A minibinder against a cyclic nucleotide-binding domain-containing protein

The surface this binder covers on its target, a cyclic nucleotide-binding domain-containing protein, is mostly loop. One stretch presents a leucine, a tryptophan and a proline, and another runs from a phenylalanine and an isoleucine into histidines and acidic residues. Nothing here comes from a binding measurement; structures and outcomes alike are computed.

The target sequence is: MHYQVININENLSQLSELWSPKVVGEINDFQFKLVKIAGDFIWHEHQGADKVFIVLEGEMFIAFRDGQVKISKGEMFIVPGGAEQKPFAEKECHIMLVEPKGAVNSGGTESE

The starting binder, 89 residues long, is: GSSAARLTERDKRMLKEIAEFAVEALDKGEGFENKTLAQKANQAKIVVLEYGGNEFSLRTVREMIRAVKGKDAEKARRDFEEIIERLSQ

In silico complex, binder last:
């Protein structure tokens, strides 16, 4: 068994673009992704899966049709599957996402 | 629409919204210097990869990426409008 520590800050430093998630780990059916965001995403919903937002630096908001939440550094929020949402941040925000792996990823990596 | 028959209605809606935002940004002169279009292309990539899009969804995303890399605001606006029209069928 070879044990390896995943350094979050080192992985964040490799992200040069906003809205470009990087998978940094997996546990069972879930992926852990790091992403830097600023500005607005689109209104969307994620069918059949809950999604976790963890704010590592800065702050963000998630708009819902009937309200919104603010997520500050050190906080996390769980968006229920099927909820229509719009994530946004006024300034660059660094987050970790936790969500299930996609069905296509289960054995058919489209890599050559 | 037969031209977008291989795209899911979800992918059409989300990619169309991104393309519409891109056109709006270009109309405001917020095109390439502030990286707004590159960020929208990345968001389109998230939509397709996170939600399991197909090759037609991926092709649409590649069109958006090429429009952004071309760094020609008039041409990019035309490219995004053609995408919007196709996704509206």
């Amino acid at each position: 068994m070879h044990y390896q520590v995943i350094n979050i800050n080192e992985n964040l430093s490799q992200l040069s673009e906003l809205w470009s998630p990087k998978v940094v780990g997996e546990i069972n059916d879930f992926q852990f992704k790091l992403v830097k965001i600023a500005g607005d995403f689109i209104w969307h919903e994620h069918q059949g899966a809950d999604k976790v937002f963890i704010v590592l630096e800065g702050e963000m908001f998630i708009a819902f049709r009937d309200g919104q939440v603010k997520i500050s550094k050190g906080e996390m929020f769980i968006v229920p599957g099927g909820a229509e949402q719009k994530p946004f941040a006024e300034k660059e925000c660094h987050i970790m996402l936790v969500e299930p792996k996609g069905a296509v990823n289960s054995g058919g990596t489209e890599s050559e | 629409g037969s031209s977008a028959a291989r795209l899911t209605e979800r992918d059409k809606r989300m990619l169309k919204e991104i393309a519409e935002f891109a056109v709006e940004a270009l109309d405001k002169g917020e095109g390439f210097e502030n990286k707004t279009l590159a960020q929208k292309a990345n968001q389109a990539k998230i939509v397709v990869l996170e939600y399991g899009g197909n090759e037609f969804s991926l092709r649409t995303v590649r069109e958006m990426i090429r429009a952004v890399k071309g760094k020609d605001a008039e041409k990019a606006r035309r490219d995004f409008e053609e995408i919007i029209e196709r996704l509206s069928q």

The binder lays helix 2 across target L18, W19, P21 and F41, while helix 1 meets target I42 and H44. Each mutant is made from the working design, meaning the best so far, and compared with it. All swaps are in the binder.

We begin with I46V, in helix 2, where the isoleucine rests against target W19, P21 and F41. What this swap does, basically, is cut predicted binding sharply. Valine keeps no steady contact, and the binder shifts, losing contacts with target H44 and L18. Valine is only one carbon smaller, so this hydrophobic patch probably needs the full reach of isoleucine.

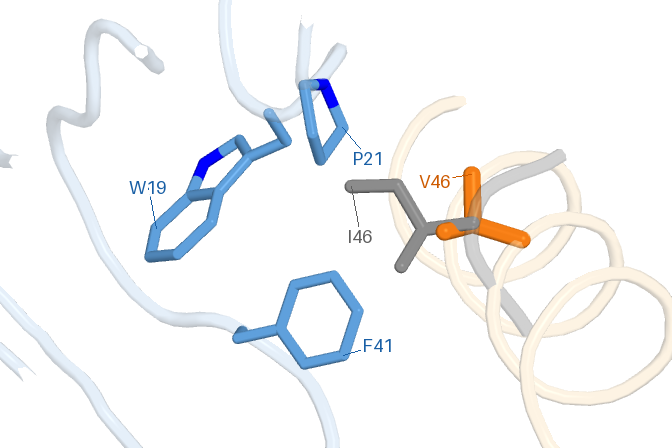
I46V beside target W19, P21 and F41, with the old side chain gray, the new one orange and the target blue. Dashes in these pictures mark polar contacts in a single prediction; the text counts only contacts that most of the models share.

The next mutant combines E17W, Q39I, Q43Y and I46F. Binder E17 touches target I42, Q39 lies against target L18 and W19, and Q43 and I46 share target W19 and F41. Judged against the working design, its predicted hold is far looser. The model cannot place it with confidence. Three new aromatic rings may crowd the interface, but no one swap can be blamed.

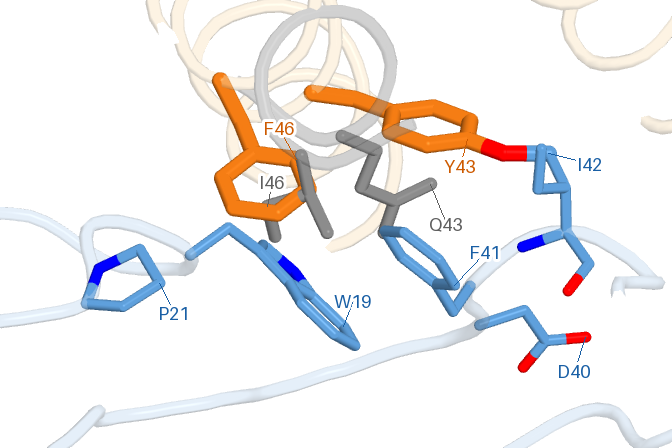
Q43Y and I46F near target W19, P21, D40, F41 and I42.

N42K and E50D both sit in helix 2. N42 hydrogen-bonds to target E17 and the L18 backbone and leans on W19; E50 touches target H46 and forms a salt bridge with K51. Compared with the working design, the mutant is predicted to bind worse. Neither new residue holds a steady contact, and the binder moves, bringing its R13 to target E84. Losing the asparagine's short-range hydrogen bonds is a plausible cause, though the swaps are not separated.

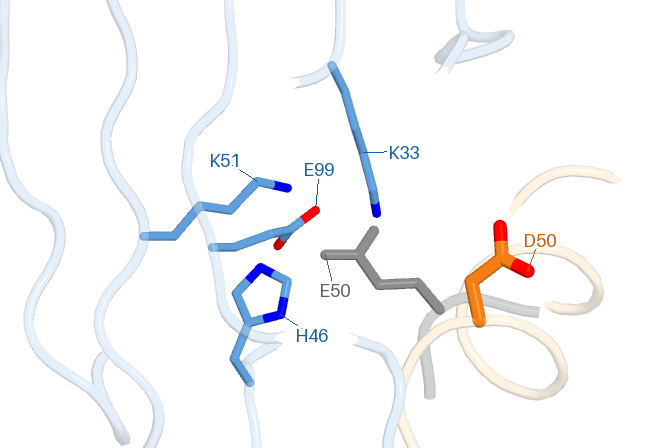
E50D among target K33, H46, K51 and E99.

Q43R and E50K put positive charges into helix 2. Q43 lies against target W19 and F41 and hydrogen-bonds to the D40 backbone, while E50 pairs with target K51 but also sits near the like-charged E99. The pair greatly reduces predicted binding. No reliable placement emerges. Lysine might suit target E99 yet repel K51, and arginine may be too long for the glutamine's site.

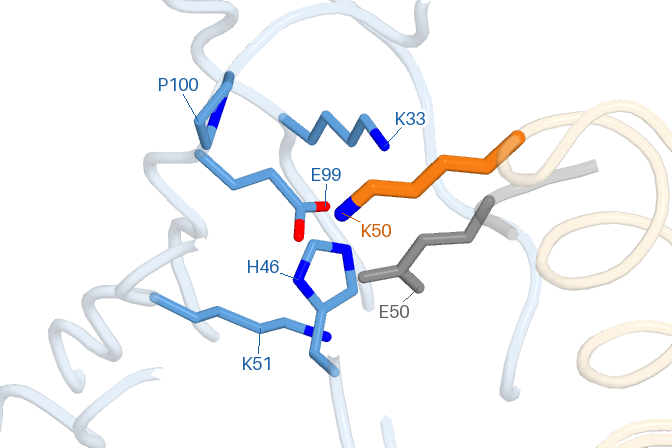
E50K, laid onto the earlier design's pose, near target H46, K51 and E99.

F21E changes a helix 1 residue with no steady target contact, and N42H replaces the asparagine bonded to target E17 and L18. The modelled grip is much weaker, and the binder's position becomes uncertain. A rigid ring may not reproduce the amide's hydrogen bonds, or a charge replacing phenylalanine may disturb the binder's own packing.

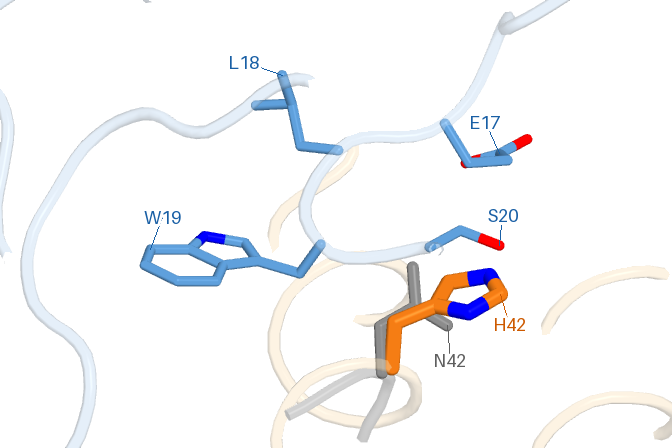
N42H beside target E17, L18, W19 and S20.

Now Q43Y comes alone, replacing the glutamine that meets target W19, F41 and the D40 backbone. Its predicted binding is judged far worse, with no dependable bound arrangement. Although aromatic neighbours might seem to invite a ring, the site apparently prefers a slim, flexible side chain with a polar tip.

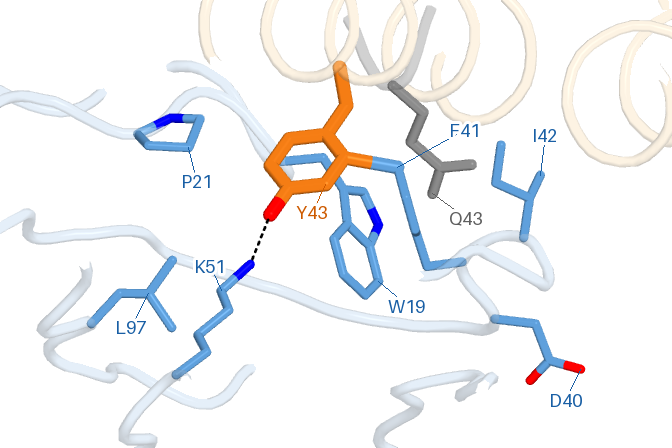
Q43Y with target W19, D40, F41, I42 and their neighbours.

I18E alters the helix 1 isoleucine that touches target I42. The effect is a steep fall in predicted binding. The model finds no convincing way to dock it, probably because a carboxylate is costly to bury against a hydrocarbon side chain.

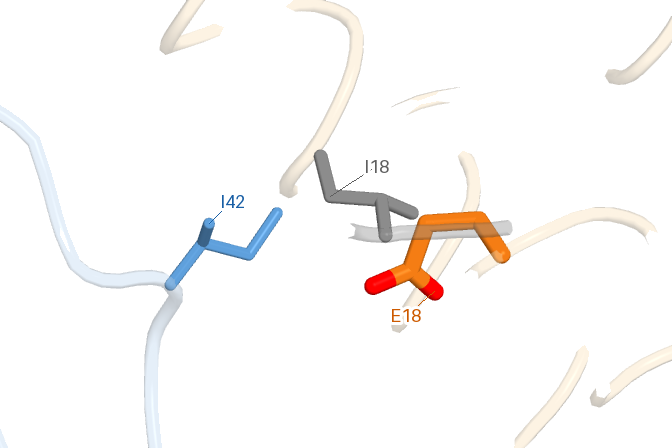
I18E next to target I42.

E17D shortens the binder glutamate lying on target I42, and Q43H puts a ring where glutamine meets target W19, F41 and D40. Against the working design, the computed hold is far looser, and the placement is unreliable. Histidine may share tyrosine's difficulty at position 43, but the shorter acid could also contribute.

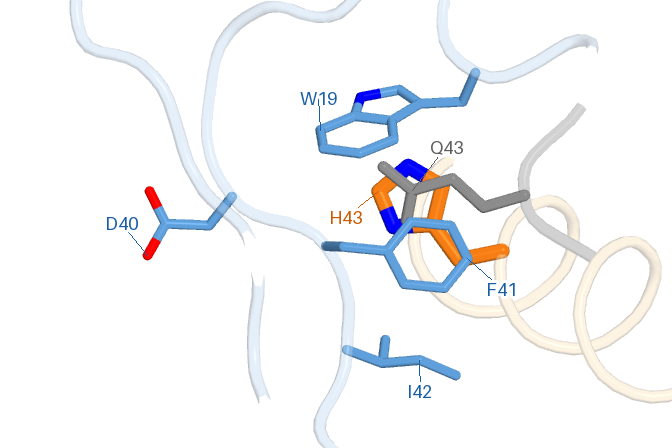
Q43H near target W19, D40, F41 and I42.

I18Y, K40H, I46T and Y51E come together. I18 touches target I42, K40 grazes target D40, I46 covers the patch around target W19, and Y51 lies against target H44 and H46, hydrogen-bonding to the former. This mutant comes out far worse in predicted binding. There is no trustworthy complex to inspect, and with so much of the interface altered the cause stays open.

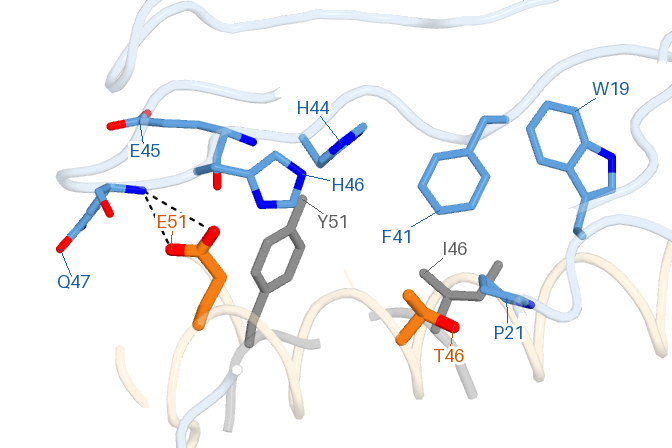
Y51E and I46T with target W19, P21, F41 and H44 through Q47.

I65K is in helix 3, where the isoleucine has no steady target contact. What it does is boost predicted binding, and the mutant becomes the working design. The lysine makes no steady contact either. Elsewhere, binder V47 settles against target F41 and I42, while Y51 stops packing against target H44. The effect is presumably indirect; the contacts do not really explain it.

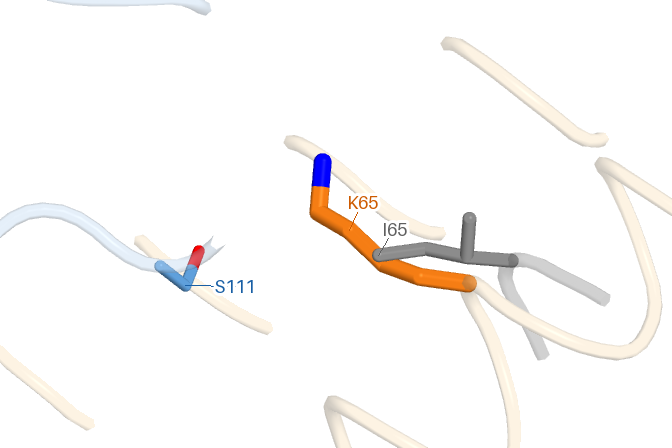
I65K with target S111.

With K65 in place, I46T tests the isoleucine on target W19, P21 and F41. The predicted hold is far looser, and the binder cannot be confidently positioned. Threonine is as short as valine and more polar, which fits the idea that this patch needs hydrophobic reach.

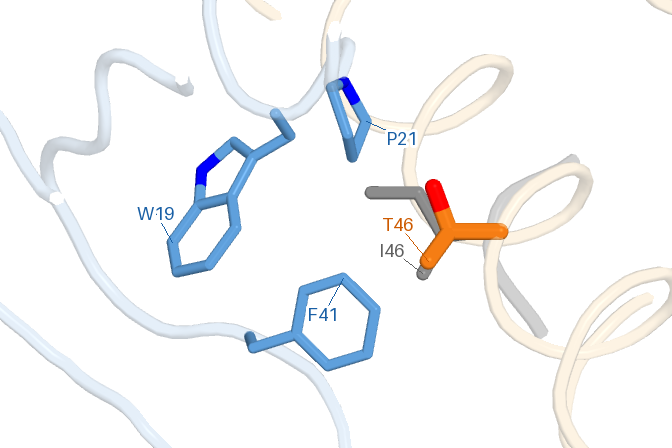
I46T facing target W19, P21 and F41.

N42F replaces the asparagine that touches target W19 and bonds to E17 and the L18 backbone. Set beside the working design, it is predicted to bind far worse. No clear docking results. A phenyl ring cannot make those hydrogen bonds, which is the likely cost.

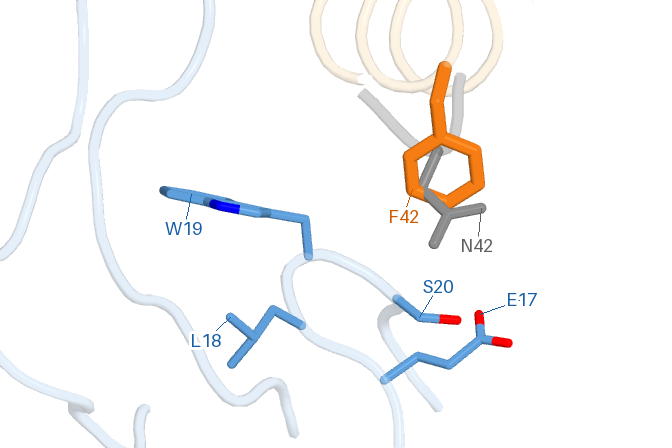
N42F beside target E17, L18, W19 and S20.

Next come D11L, Q39A, K40R and E50D. D11, in helix 1, has no steady contact; Q39 rests on target L18 and W19; K40 now bonds to the target D40 backbone; and E50 sits by target K51 and E99. Together they raise predicted binding, and all four are carried forward.

L11 stays off the target, A39 only brushes its partners, R40 keeps the backbone bond, and D50 loses the salt bridge while remaining near target E99. The binder shifts, so that its K35 bonds to the target S16 backbone and its Y51 slips off target E45 and H46. Smaller side chains may allow better seating, but no swap earns individual credit. Evidently the salt bridge is dispensable in this setting.

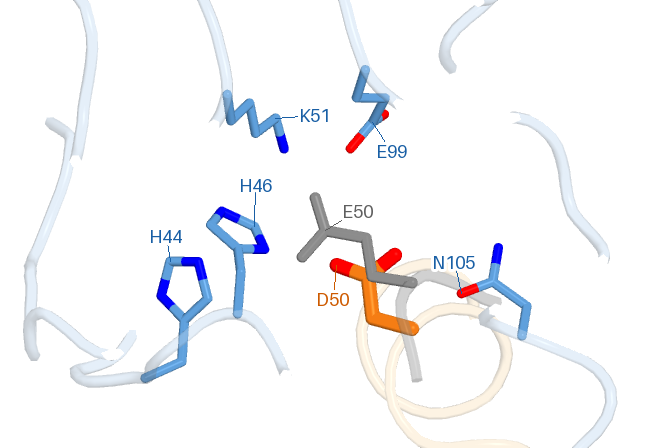
E50D near target H44, H46, K51, E99 and N105.

R10K changes a helix 1 arginine that forms a salt bridge with target E45. The modelled hold is about the same, so R10 stays. Lysine makes the same bridge, suggesting that either positive side chain serves at this stage.

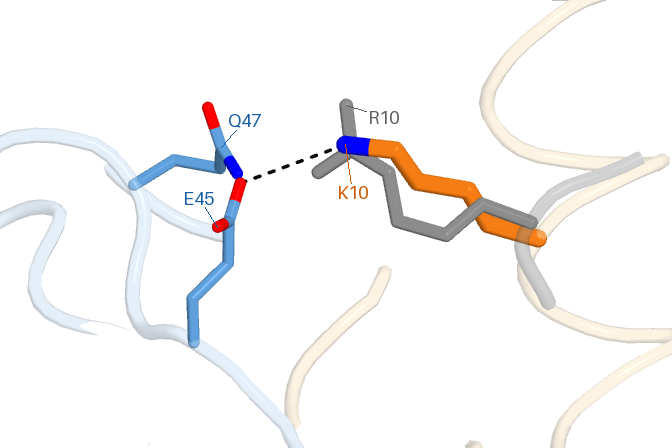
R10K near target E45 and Q47.

R10F and I46Y put rings in place of that arginine and of the isoleucine on target W19, P21 and F41. Predicted binding is judged much worse. F10 merely skims target E45. In a shifted pose, Y46 keeps target P21 and F41 and hydrogen-bonds to K51, but loses W19. The new bond probably cannot repay the lost salt bridge and tryptophan contact.

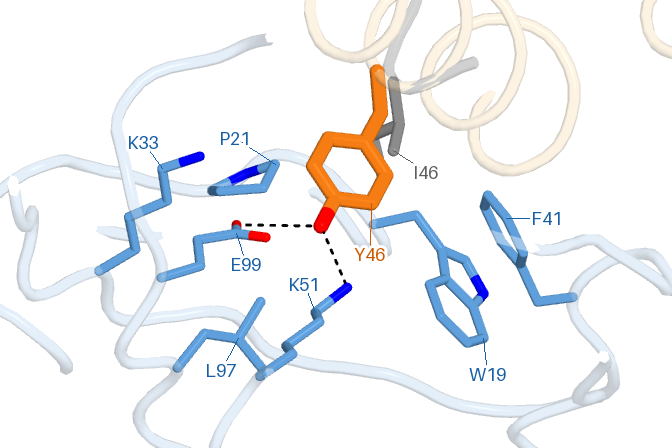
I46Y among target W19, P21, F41, K51 and their neighbours.

A39L enlarges the alanine brushing target L18 and W19, and G52Q adds a side chain to a loop glycine that grazes target N105. The pair reduces predicted binding. L39 reaches target W19 and Q52 makes only glancing contacts around target V104, while the binder moves and its K35 loses the bond to target S16. Added bulk, or the loss of glycine's backbone freedom, may spoil the seating.

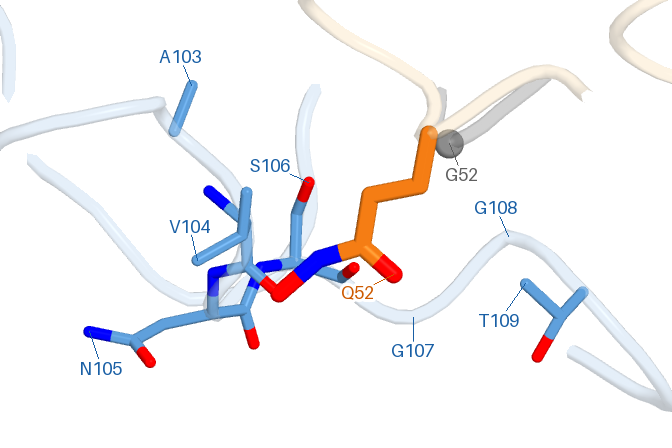
G52Q beside the target stretch from A103 to T109.

L7R and F21L are both in helix 1. L7 has no steady contact, and F21 by now lies against target I42. Judged against the working design, the predicted hold is firmer, so both are kept. R7 reaches target Q47, and L21 touches I42 only lightly. Binder R10 adds a salt bridge to target E84 and a hydrogen bond to the W43 backbone, and Y51 bonds to target E45. This richer polar network probably helps, though either swap could be behind it.

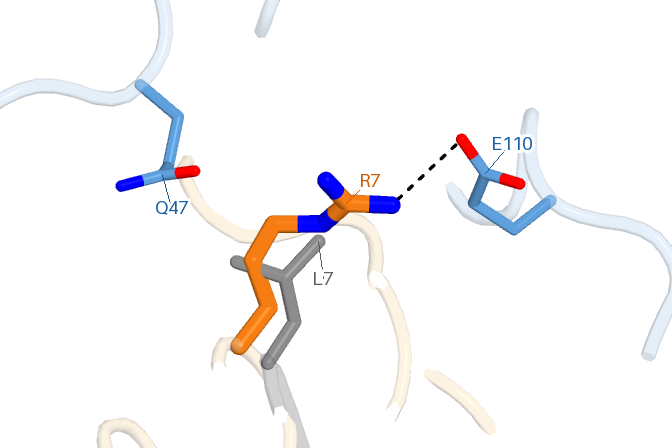
L7R with target Q47 and E110.

R40K and N42F replace the arginine bonded to the target D40 backbone and the asparagine bonded to target E17 and L18. The mutant is predicted to bind worse. K40 keeps its bond, while F42 now finds a place against target E17, W19 and S20 without making hydrogen bonds. Given its earlier result alone, N42F is the likelier cause: packing seems a poor substitute for those bonds.

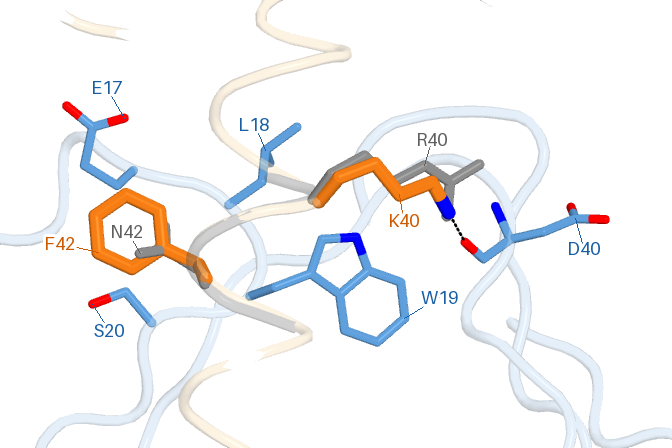
N42F and R40K near target E17 through S20 and D40.

R7A trims the arginine on target Q47, and Q43Y replaces the glutamine at target W19, F41 and D40. These swaps lower predicted binding by a wide margin. A7 loses contact. Y43 keeps the glutamine's partners, even the backbone bond, but the binder shifts: R10 lets go of target W43 and E84, and R40 of target D40. The ring may fit only by displacing the binder, though losing R7 could contribute.

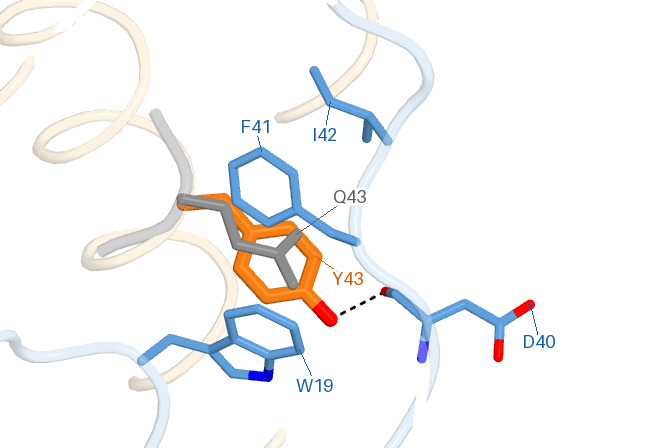
Q43Y against target W19, D40, F41 and I42.

The best design overall carries L7R, D11L, F21L, Q39A, K40R, E50D and I65K. It is predicted to bind far better than the start, and its interface is modelled with confidence.

Its sequence is: GSSAARRTERLKRMLKEIAELAVEALDKGEGFENKTLAARANQAKIVVLDYGGNEFSLRTVREMKRAVKGKDAEKARRDFEEIIERLSQ

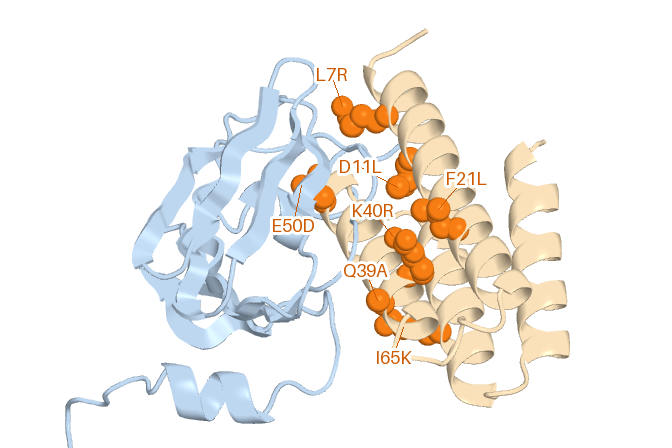
The final complex, with the target pale blue, the binder pale orange and side chains that differ from the start as orange spheres.

The predictions favor a closely fitted core in helix 2: isoleucine at 46 for target W19, P21 and F41, asparagine at 42 for target E17 and the L18 backbone, and glutamine at 43 for target W19, F41 and the D40 backbone. Target I42 is best met by nonpolar packing from binder I18, supported by M14 and the stem of the binder's E17.

Around that core, they favor a positive side chain at 10 for target E45, with arginine also reaching E84. Binder R7, D50 and Y51 gather around target Q47, and K35 and R40 bond to the target backbone, although these contributions are not tested singly. Lysine at 65 is favored without a clear structural reason.

What the predictions discourage is shortening position 46, putting an acid at 18, or introducing rings at 42 and 43. Rings at 46 also fare poorly, though they appear only alongside other swaps. This target seems to want its central fit preserved, with changes made around the edges.